# Side-chain substitutions in a nanobody designed against a Bacillota phosphomannomutase

The target was a protein annotated as a phosphomannomutase from Bacillota, and its sequence may represent a single domain.

Target sequence: MQYRDTGRNSKCTPESWNKARKELIDAIVCMGYPEEFGEMIARNLRSEKMMRRMTAYLFSAKPRTAEEIADEMLALMSDRERWIAKKESEQANARYNEFLNGRSEEESK

Starting nanobody (VHH): QVQLQESGGGLVQPGGSLRLSCAASGTSVRRNWMGWYRQAPGKERELVASILRRGVTLYAESVEGRFTISRDNVKNTLYLQMNSLKPEDTAMYYCRDFDTKSWGQGTQVTVSS

Structure prediction before any mutation:
Amino acid sequence: MQYRDTGRNSKCTPESWNKARKELIDAIVCMGYPEEFGEMIARNLRSEKMMRRMTAYLFSAKPRTAEEIADEMLALMSDRERWIAKKESEQANARYNEFLNGRSEEESK
Amino acid sequence: QVQLQESGGGLVQPGGSLRLSCAASGTSVRRNWMGWYRQAPGKERELVASILRRGVTLYAESVEGRFTISRDNVKNTLYLQMNSLKPEDTAMYYCRDFDTKSWGQGTQVTVSS
């Protein structure tokens, strides 16, 4: 269907994710690093939001070493790692609760 | 002249471990940006681990927590310790020196029951 919700959440499309990834990798290559390094940075960041923040960092801070780039990547990941750990704990709890309630098959809250 | 020679590959069962070595000559593993790539049949070569000049290590998400890159500066040798191996890790593994743009010839890792 061609309904587009203007002004809502359209920024997080596969196309906009691919654009953010390409821009980040291109910036790293322009700084003289191998494309594969840029790909590893982008893959570890995973989200469009983090890739855009990394690209902004590259243009504003203009780091001079690959280590500075990697350090910023790790800093951005710490918030994502905290979120992932929370979701994994929630999943583990859900599976344990299903185990406890499996014979009655109750899905009560 | 830079030469990189991988060794330590082989056949291993799922859950097993292997340690790959990359002996270098004509270059410095201690000072250079080094990495391990792998290539499975029909797939593009992918970077799985790298160690930057000052020792920062980076890993692909698919191997994080299972693989460890390291180096022995006395032997001028790069290592990849691979634990908890899975069939998906089956590939030809290559050593890469990013500073000299050199490749090794590869060592085969096969993970099969």
């Amino acid at each position: 269907m061609q309904y587009r919700d203007t002004g809502r959440n359209s920024k997080c499309t596969p196309e906009s994710w691919n654009k953010a990834r390409k821009e980040l990798i291109d910036a790293i290559v322009c700084m003289g690093y191998p494309e594969e390094f840029g790909e590893m940075i982008a893959r570890n960041l995973r989200s469009e939001k983090m890739m855009r923040r990394m690209t902004a960092y590259l243009f504003s801070a203009k780091p001079r070493t690959a280590e500075e780039i990697a350090d910023e990547m790790l800093a951005l990941m710490s918030d994502r790692e905290r979120w992932i750990a929370k979701k994994e704990s929630e999943q583990a709890n859900a599976r344990y609760n299903e185990f406890l309630n499996g014979r009655s098959e109750e899905e009560s809250k | 002249q830079v030469q990189l020679q991988e060794s330590g590959g082989g056949l291993v069962q799922p859950g097993g471990s292997l340690r790959l070595s990359c002996a270098a000559s004509g270059t410095s593993v201690r000072r250079n940006w080094m990495g391990w790539y792998r290539q499975a049949p029909g797939k593009e070569r992918e970077l799985v681990a790298s160690i930057l000049r000052r020792g920062v290590t980076l890993y692909a998400e698919s191997v994080e927590g299972r693989f460890t890159i390291s180096r022995d500066n006395v032997k001028n040798t790069l290592y990849l310790q691979m634990n908890s191996l899975k069939p998906e890790d089956t590939a030809m593994y290559y050593c890469r020196d990013f500073d000299t743009k050199s490749w090794g010839q590869g060592t085969q890792v096969t993970v099969s029951s």

Residues are numbered sequentially along each chain, without an antibody numbering scheme. All structures and outcomes described here were predicted by a model, and none was checked by experiment.

The site was largely helical, comprising the target's stretches from Glu36 to Asn44 and from Ala66 to Leu74, together with Tyr33 and Pro34 in a loop. It combined hydrophobic side chains, such as Phe37 and Met40, with acidic ones, such as Glu67 and Asp71. The starting binder met it through all three complementarity-determining regions (CDRs) and part of the framework. Each trial modified the best design so far, termed the current lead, and was compared with it.

## 1. Trp33 to Ile and Arg54 to Lys

Changing the binder's Trp33 to Ile in CDR1 and Arg54 to Lys in CDR2 was predicted to be severely damaging. Trp33 had lain against the target's Tyr33, Pro34, Phe37 and Ala66, while Arg54 had packed against its Glu67 and made a backbone hydrogen bond to it. The variant could not be placed reliably. Isoleucine would probably cover less surface than the indole ring, but neither substitution could be blamed individually.

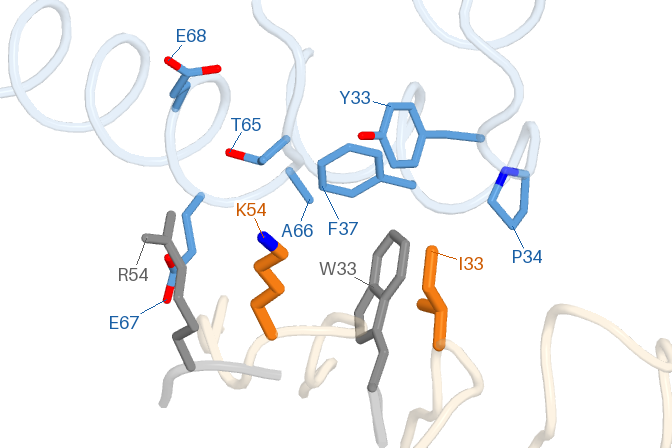
Trp33 to Ile and Arg54 to Lys near target Tyr33, Pro34, Phe37, Ala66 and Glu67, with old side chains gray, new ones orange and target residues blue. In every panel, a dashed line is a polar contact in that particular model; some don't hold up in repeat predictions, and the text doesn't count them.

## 2. Leu52 to Phe

With Leu52 changed to Phe in CDR2, the design came out ahead in the prediction. Leucine had contacted the target's Ala66 and Glu67; phenylalanine also reached Phe37 and Ala70. The larger ring probably filled this hydrophobic patch more completely, outweighing the loss of a backbone hydrogen bond between binder Arg53 and target Glu67. This variant became the current lead.

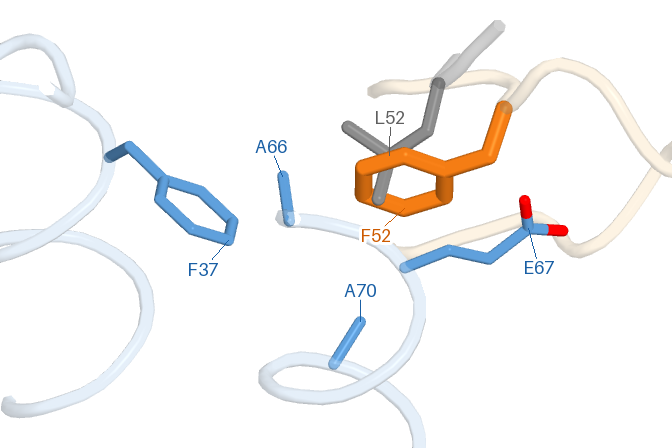
Leu52 to Phe beside target Phe37, Ala66, Glu67 and Ala70.

## 3. Arg54 to Lys

Arg54 to Lys, made alone, left the binder far less likely to bind, by the model. In the current lead, the arginine had supplemented its earlier contacts with salt bridges to the target's Glu67 and Asp71. Lysine preserved the charge, yet no credible complex emerged. Its shorter reach may have mattered in this particular loop context.

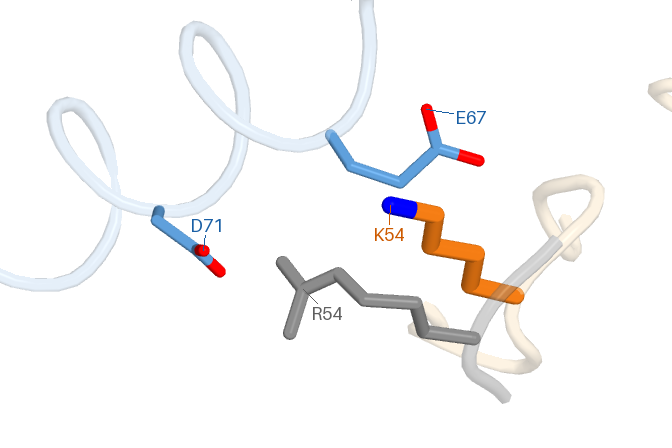
Arg54 to Lys beside target Glu67 and Asp71.

## 4. Tyr59 to Phe and Phe98 to Tyr

The combination of Tyr59 to Phe in CDR2 and Phe98 to Tyr in CDR3 scored far below the current lead. Tyr59 had made a backbone hydrogen bond to the target's Asn44, and Phe98 had rested on its Pro34. One ring lost a hydroxyl and the other gained one, but with no dependable model of the complex, their effects could not be separated.

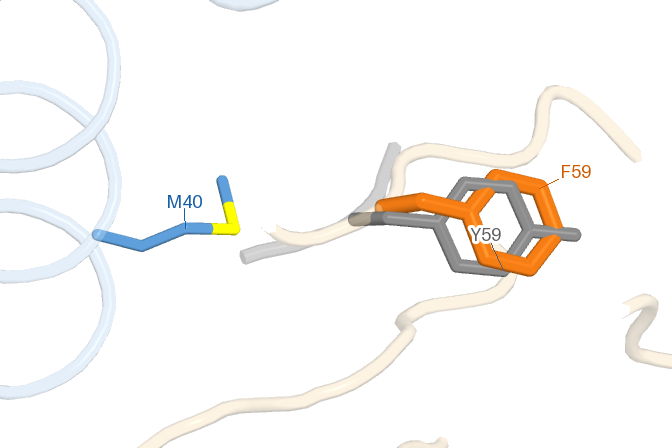
Tyr59 to Phe beside target Met40.

## 5. Phe52 to Tyr

Replacing Phe52 with Tyr was predicted to be highly damaging. The phenyl ring had sat among the target's Phe37, Ala66, Glu67 and Ala70, and the variant had no well-defined binding mode. The added hydroxyl may have been crowded, or buried without a hydrogen-bonding partner.

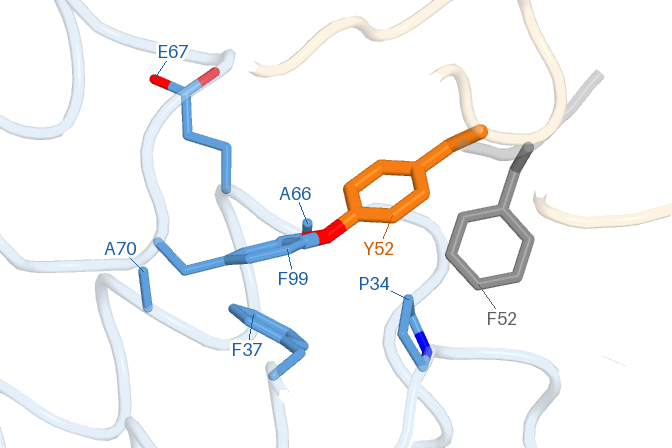
Phe52 to Tyr among target Pro34, Phe37, Ala66, Glu67 and Ala70.

## 6. Phe98 to Trp

Phe98 to Trp came out far behind in the prediction. The phenylalanine had packed only against the target's Pro34, and with tryptophan the model could not position the binder with confidence. This CDR3 position probably lacked room for a larger ring.

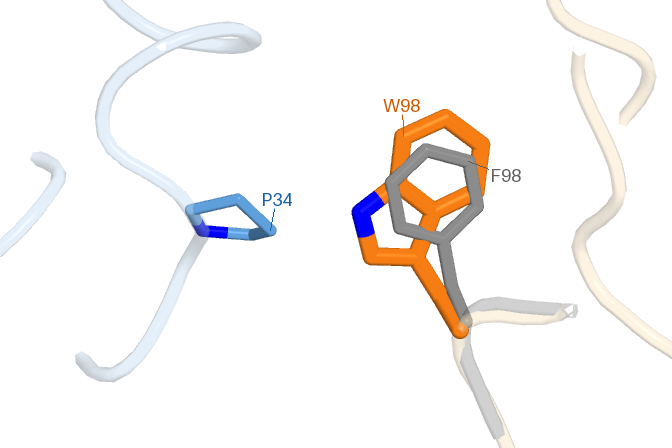
Phe98 to Trp, overlaid on the earlier design's pose, beside target Pro34.

## 7. Gly55 to Gln

Glutamine in place of Gly55 in CDR2 made the design much less likely to bind, by the model. The glycine had only grazed the target's Glu67, so lost contact hardly explained why no reliable complex was found. Glycine allows backbone angles unfavorable to other residues, which this loop may have required.

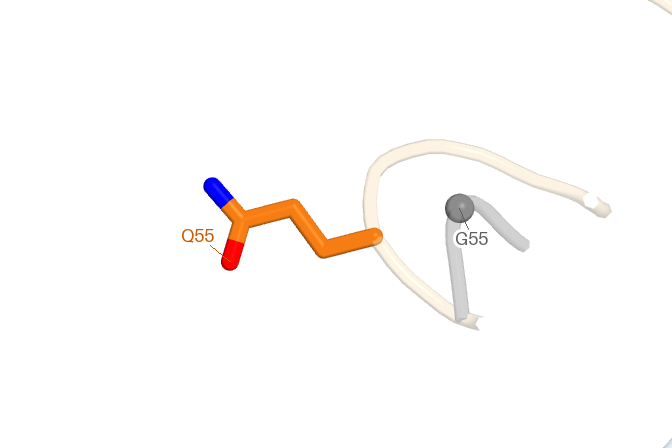
Gly55 to Gln, overlaid on the earlier design's pose, with no target residue close enough to be drawn.

## 8. Gly55 to Arg

The Gly55 to Arg variant scored well below the current lead. A positive charge might have complemented the target's Glu67, which glycine had brushed, but the binder's placement became uncertain. This was again consistent with a constraint on loop shape.

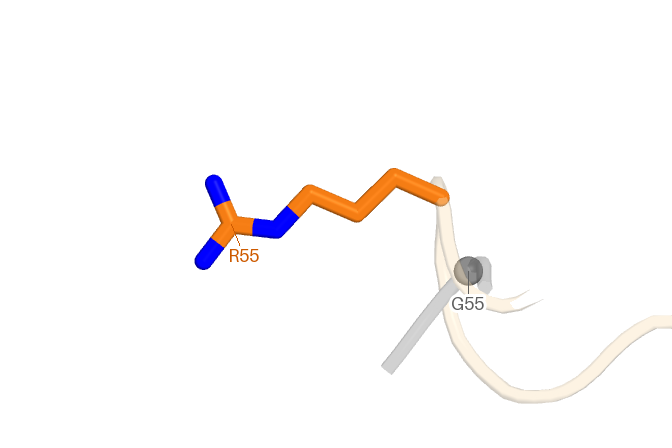
Gly55 to Arg, overlaid on the earlier design's pose, with no target residue close enough to be drawn.

## 9. Arg53 to Ala

Shortening Arg53 to Ala in CDR2 was predicted to be advantageous. Both residues made only marginal contact with the target's Glu67, so the contacts did not explain the gain. Removing a long, flexible side chain from beside the binder's Arg54 may have eased charge repulsion within the loop. Ala53 joined Phe52 in the current lead.

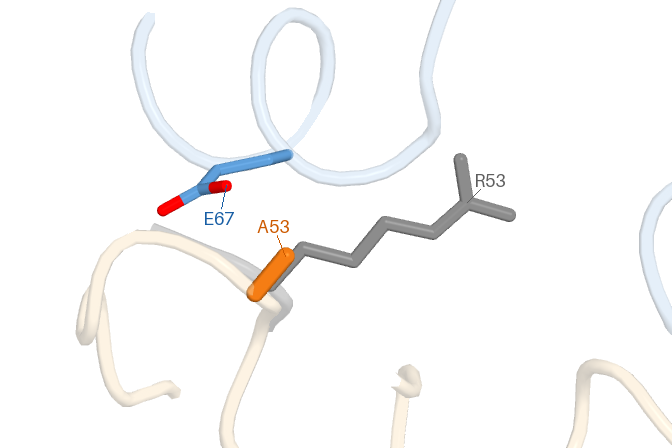
Arg53 to Ala, with the old binder overlaid on the new pose, beside target Glu67.

## 10. Phe52 to Tyr

Phe52 to Tyr, now in the presence of Ala53, came out far behind in the prediction. Phenylalanine had still occupied the patch formed by the target's Phe37, Ala66, Glu67 and Ala70, whereas tyrosine yielded no trustworthy complex. The repeated result suggested that the hydroxyl itself was poorly accommodated.

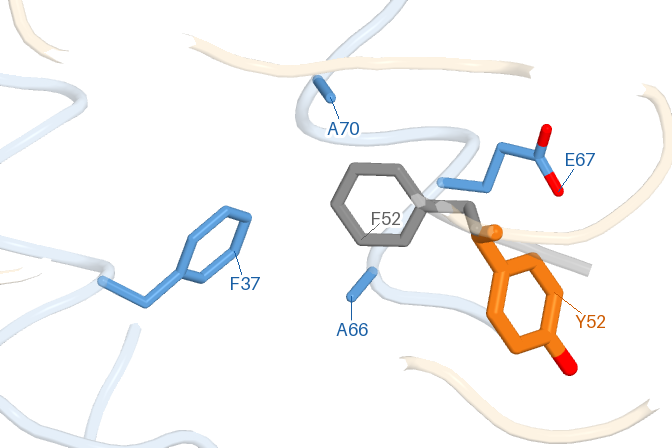
Phe52 to Tyr, overlaid on the earlier design's pose, among target Phe37, Ala66, Glu67 and Ala70.

## 11. Leu58 to Phe

The model judged a variant with Leu58 changed to Phe, in CDR2, far less likely to bind. Leucine had nestled against the target's Met40, Ala70, Met73 and Leu74. Although phenylalanine was also hydrophobic, the complex could no longer be modelled reliably, suggesting that a rigid, wider ring did not fit this space.

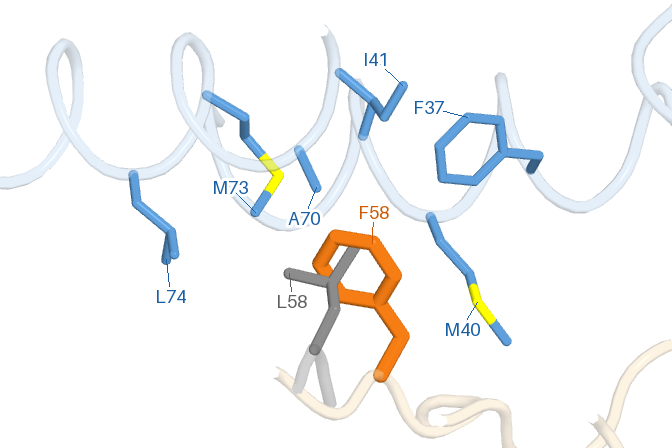
Leu58 to Phe among target Phe37, Met40, Ala70, Met73 and Leu74.

## 12. Phe52 to Asn

Substituting Asn for Phe52 was predicted to be severely damaging. The binder lost its well-defined position, presumably because a small polar amide could not replace the ring's packing against the target's Phe37, Ala66, Glu67 and Ala70. Among the residues tried here, a large and wholly nonpolar one fared best.

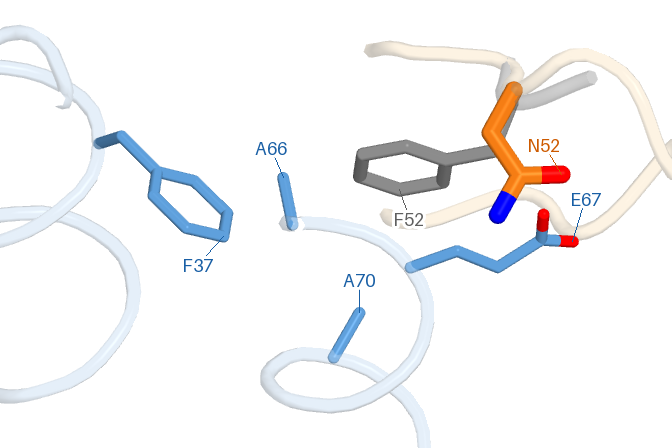
Phe52 to Asn, overlaid on the earlier design's pose, among target Phe37, Ala66, Glu67 and Ala70.

## 13. Gly55 to Asp

Gly55 to Asp scored far below the current lead. Glycine's faint contact with the target's Glu67 gave way to no consistent contact, and the binder's neighboring Arg54 and Val56 both stopped packing against that glutamate. Charge repulsion may have contributed, but neutral, positive and negative replacements had all fared badly, pointing to loop geometry as the shared cause.

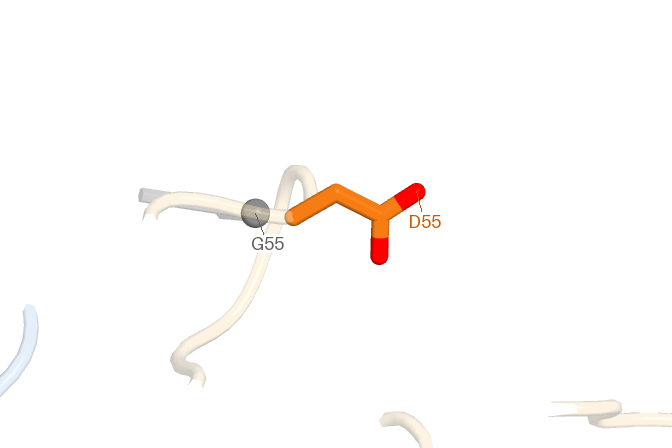
Gly55 to Asp, with the old binder overlaid on the new pose and no target residue close enough to be drawn.

## 14. Tyr59 to Lys

Tyr59 to Lys was predicted to be tolerated, with essentially no change in standing. In this background, tyrosine had only skimmed the target's Met40 and Asn44, while lysine made a backbone hydrogen bond to Asn44. An aromatic ring therefore appeared dispensable here, but the current lead kept Tyr59.

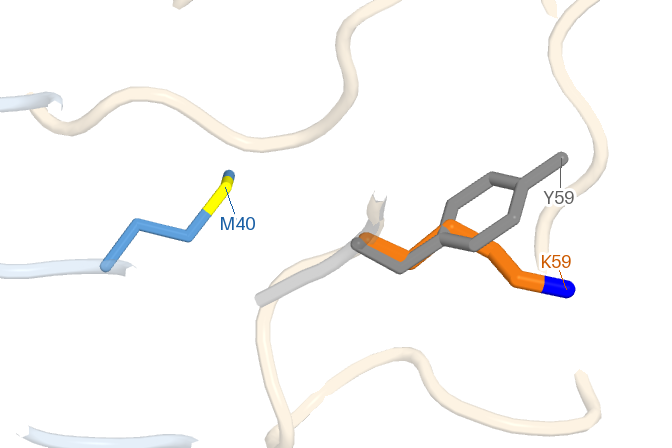
Tyr59 to Lys, with the old binder overlaid on the new pose, beside target Met40.

## 15. Arg54 to Lys and Phe98 to Leu

Together, Arg54 to Lys and Phe98 to Leu came out ahead in the prediction. Lys54 kept the arginine's packing and backbone hydrogen bond with the target's Glu67 and added a salt bridge to Asp71. Leu98 only brushed the target's Pro34, on which phenylalanine had rested.

The wider interface also shifted. The binder's Ala53 gained a backbone hydrogen bond to target Glu67, its Val56 moved from target Glu67 to Leu74, and its Leu58 reached target Phe37. Binder Tyr37 lost contact with target Glu36, and the salt bridge from binder Glu61 to target Arg46 disappeared.

Since Lys54 alone had been unfavorable in trial 3, its acceptance may have depended on Ala53, Leu98 or both. Neither new substitution could be credited separately, and both entered the current lead.

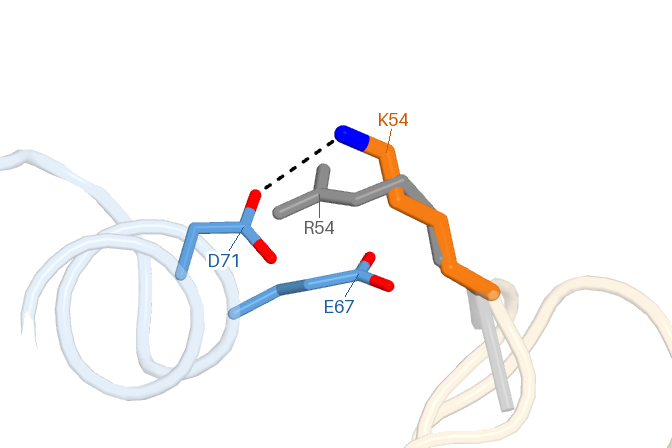
Arg54 to Lys, with the old binder overlaid on the new pose, beside target Glu67 and Asp71.

## 16. Leu58 to Ser

With Leu58 changed to Ser, the design was much less likely to bind, by the model. Leucine had packed against the target's Phe37, Met40 and Met73, and the variant gave no convincing complex. Small, polar serine probably left this hydrophobic surface uncovered.

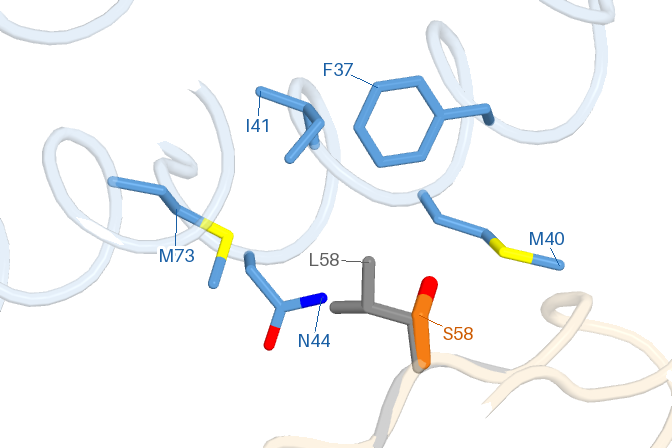
Leu58 to Ser, overlaid on the earlier design's pose, near target Phe37, Met40 and Met73.

## 17. Leu58 to Tyr and Tyr59 to Trp

Pairing Leu58 to Tyr with Tyr59 to Trp was predicted to be strongly damaging. Leu58 had contacted the target's Phe37, Met40 and Met73, and Tyr59 had made a backbone hydrogen bond to its Arg43. The binder could no longer be placed reliably. Crowding at position 58 would agree with trial 11, although tryptophan may also have contributed.

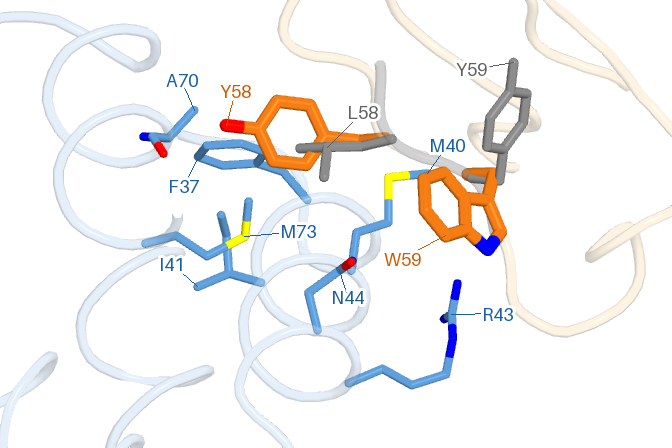
Leu58 to Tyr and Tyr59 to Trp, overlaid on the earlier design's pose, near target Phe37, Met40, Arg43 and Met73.

## 18. Tyr59 to Ile

The Tyr59 to Ile variant scored far below the current lead. The backbone hydrogen bond to the target's Arg43 was replaced by a slight contact with Met40, and binder Ala53 lost its backbone hydrogen bond to target Glu67. Unlike tyrosine and lysine, isoleucine branches at the beta carbon, which may have shifted the CDR2 backbone.

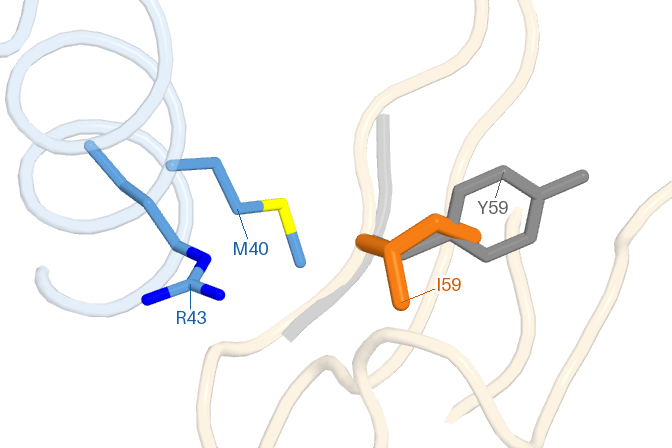
Tyr59 to Ile beside target Met40 and Arg43.

## 19. Ser50 to Thr

Ser50 to Thr in CDR2 made the design more likely to bind, by the model. Serine had made no persistent contact with the target, whereas threonine lightly touched its Met40. The extra methyl group may have filled a small gap or steadied the strand, though so slight a contact did not fully explain the gain. Thr50 was retained.

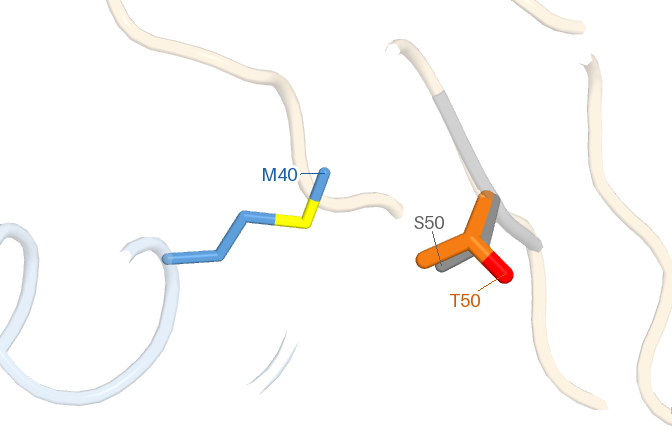
Ser50 to Thr, with the old binder overlaid on the new pose, beside target Met40.

## The final design and the preferences of the site

The best design overall carried Ser50 to Thr, Leu52 to Phe, Arg53 to Ala, Arg54 to Lys and Phe98 to Leu. It came out far ahead of the starting nanobody in the prediction, with a confidently modelled interface.

Final sequence: QVQLQESGGGLVQPGGSLRLSCAASGTSVRRNWMGWYRQAPGKERELVATIFAKGVTLYAESVEGRFTISRDNVKNTLYLQMNSLKPEDTAMYYCRDLDTKSWGQGTQVTVSS

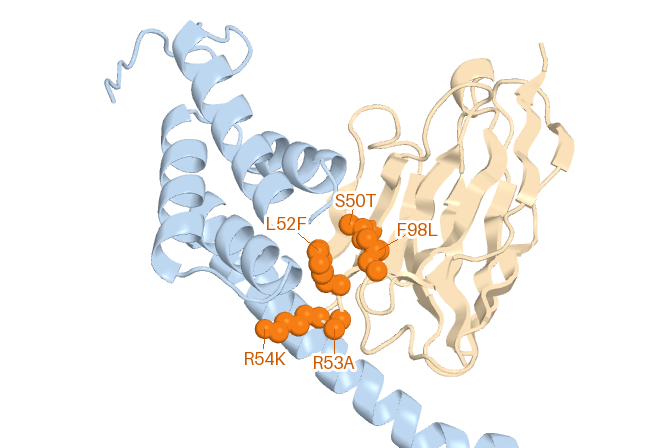
The final complex, with the target pale blue, the binder pale orange and side chains that differ from the start as orange spheres.

The predictions favored a closely fitted hydrophobic center, supplied mainly by CDR2. Binder position 52 preferred phenylalanine against the target's Phe37, Ala66, Glu67 and Ala70, and position 58 preferred leucine against its Phe37, Met40 and Met73. Binder Trp33, never varied alone, covered target Tyr33, Phe37 and Ala66, while binder Leu47 and Val56 extended the packing to target Met40 and Leu74, respectively.

Polar contacts bordered this center. The target's Glu67 made backbone hydrogen bonds with binder Ala53 and Lys54, and its Asp71 paired with the positive charge at position 54, where the choice of lysine or arginine appeared to depend on context. Target Arg43 engaged binder Tyr59, Glu61 and Glu64. The model also favored threonine at binder position 50, alanine at 53 and, in combination with Lys54, leucine at 98.

The substitutions to avoid in the binder, according to the predictions, were polar groups at position 52, aromatic or small polar residues at 58, isoleucine at 59, tryptophan at 98 and every tested replacement of Gly55.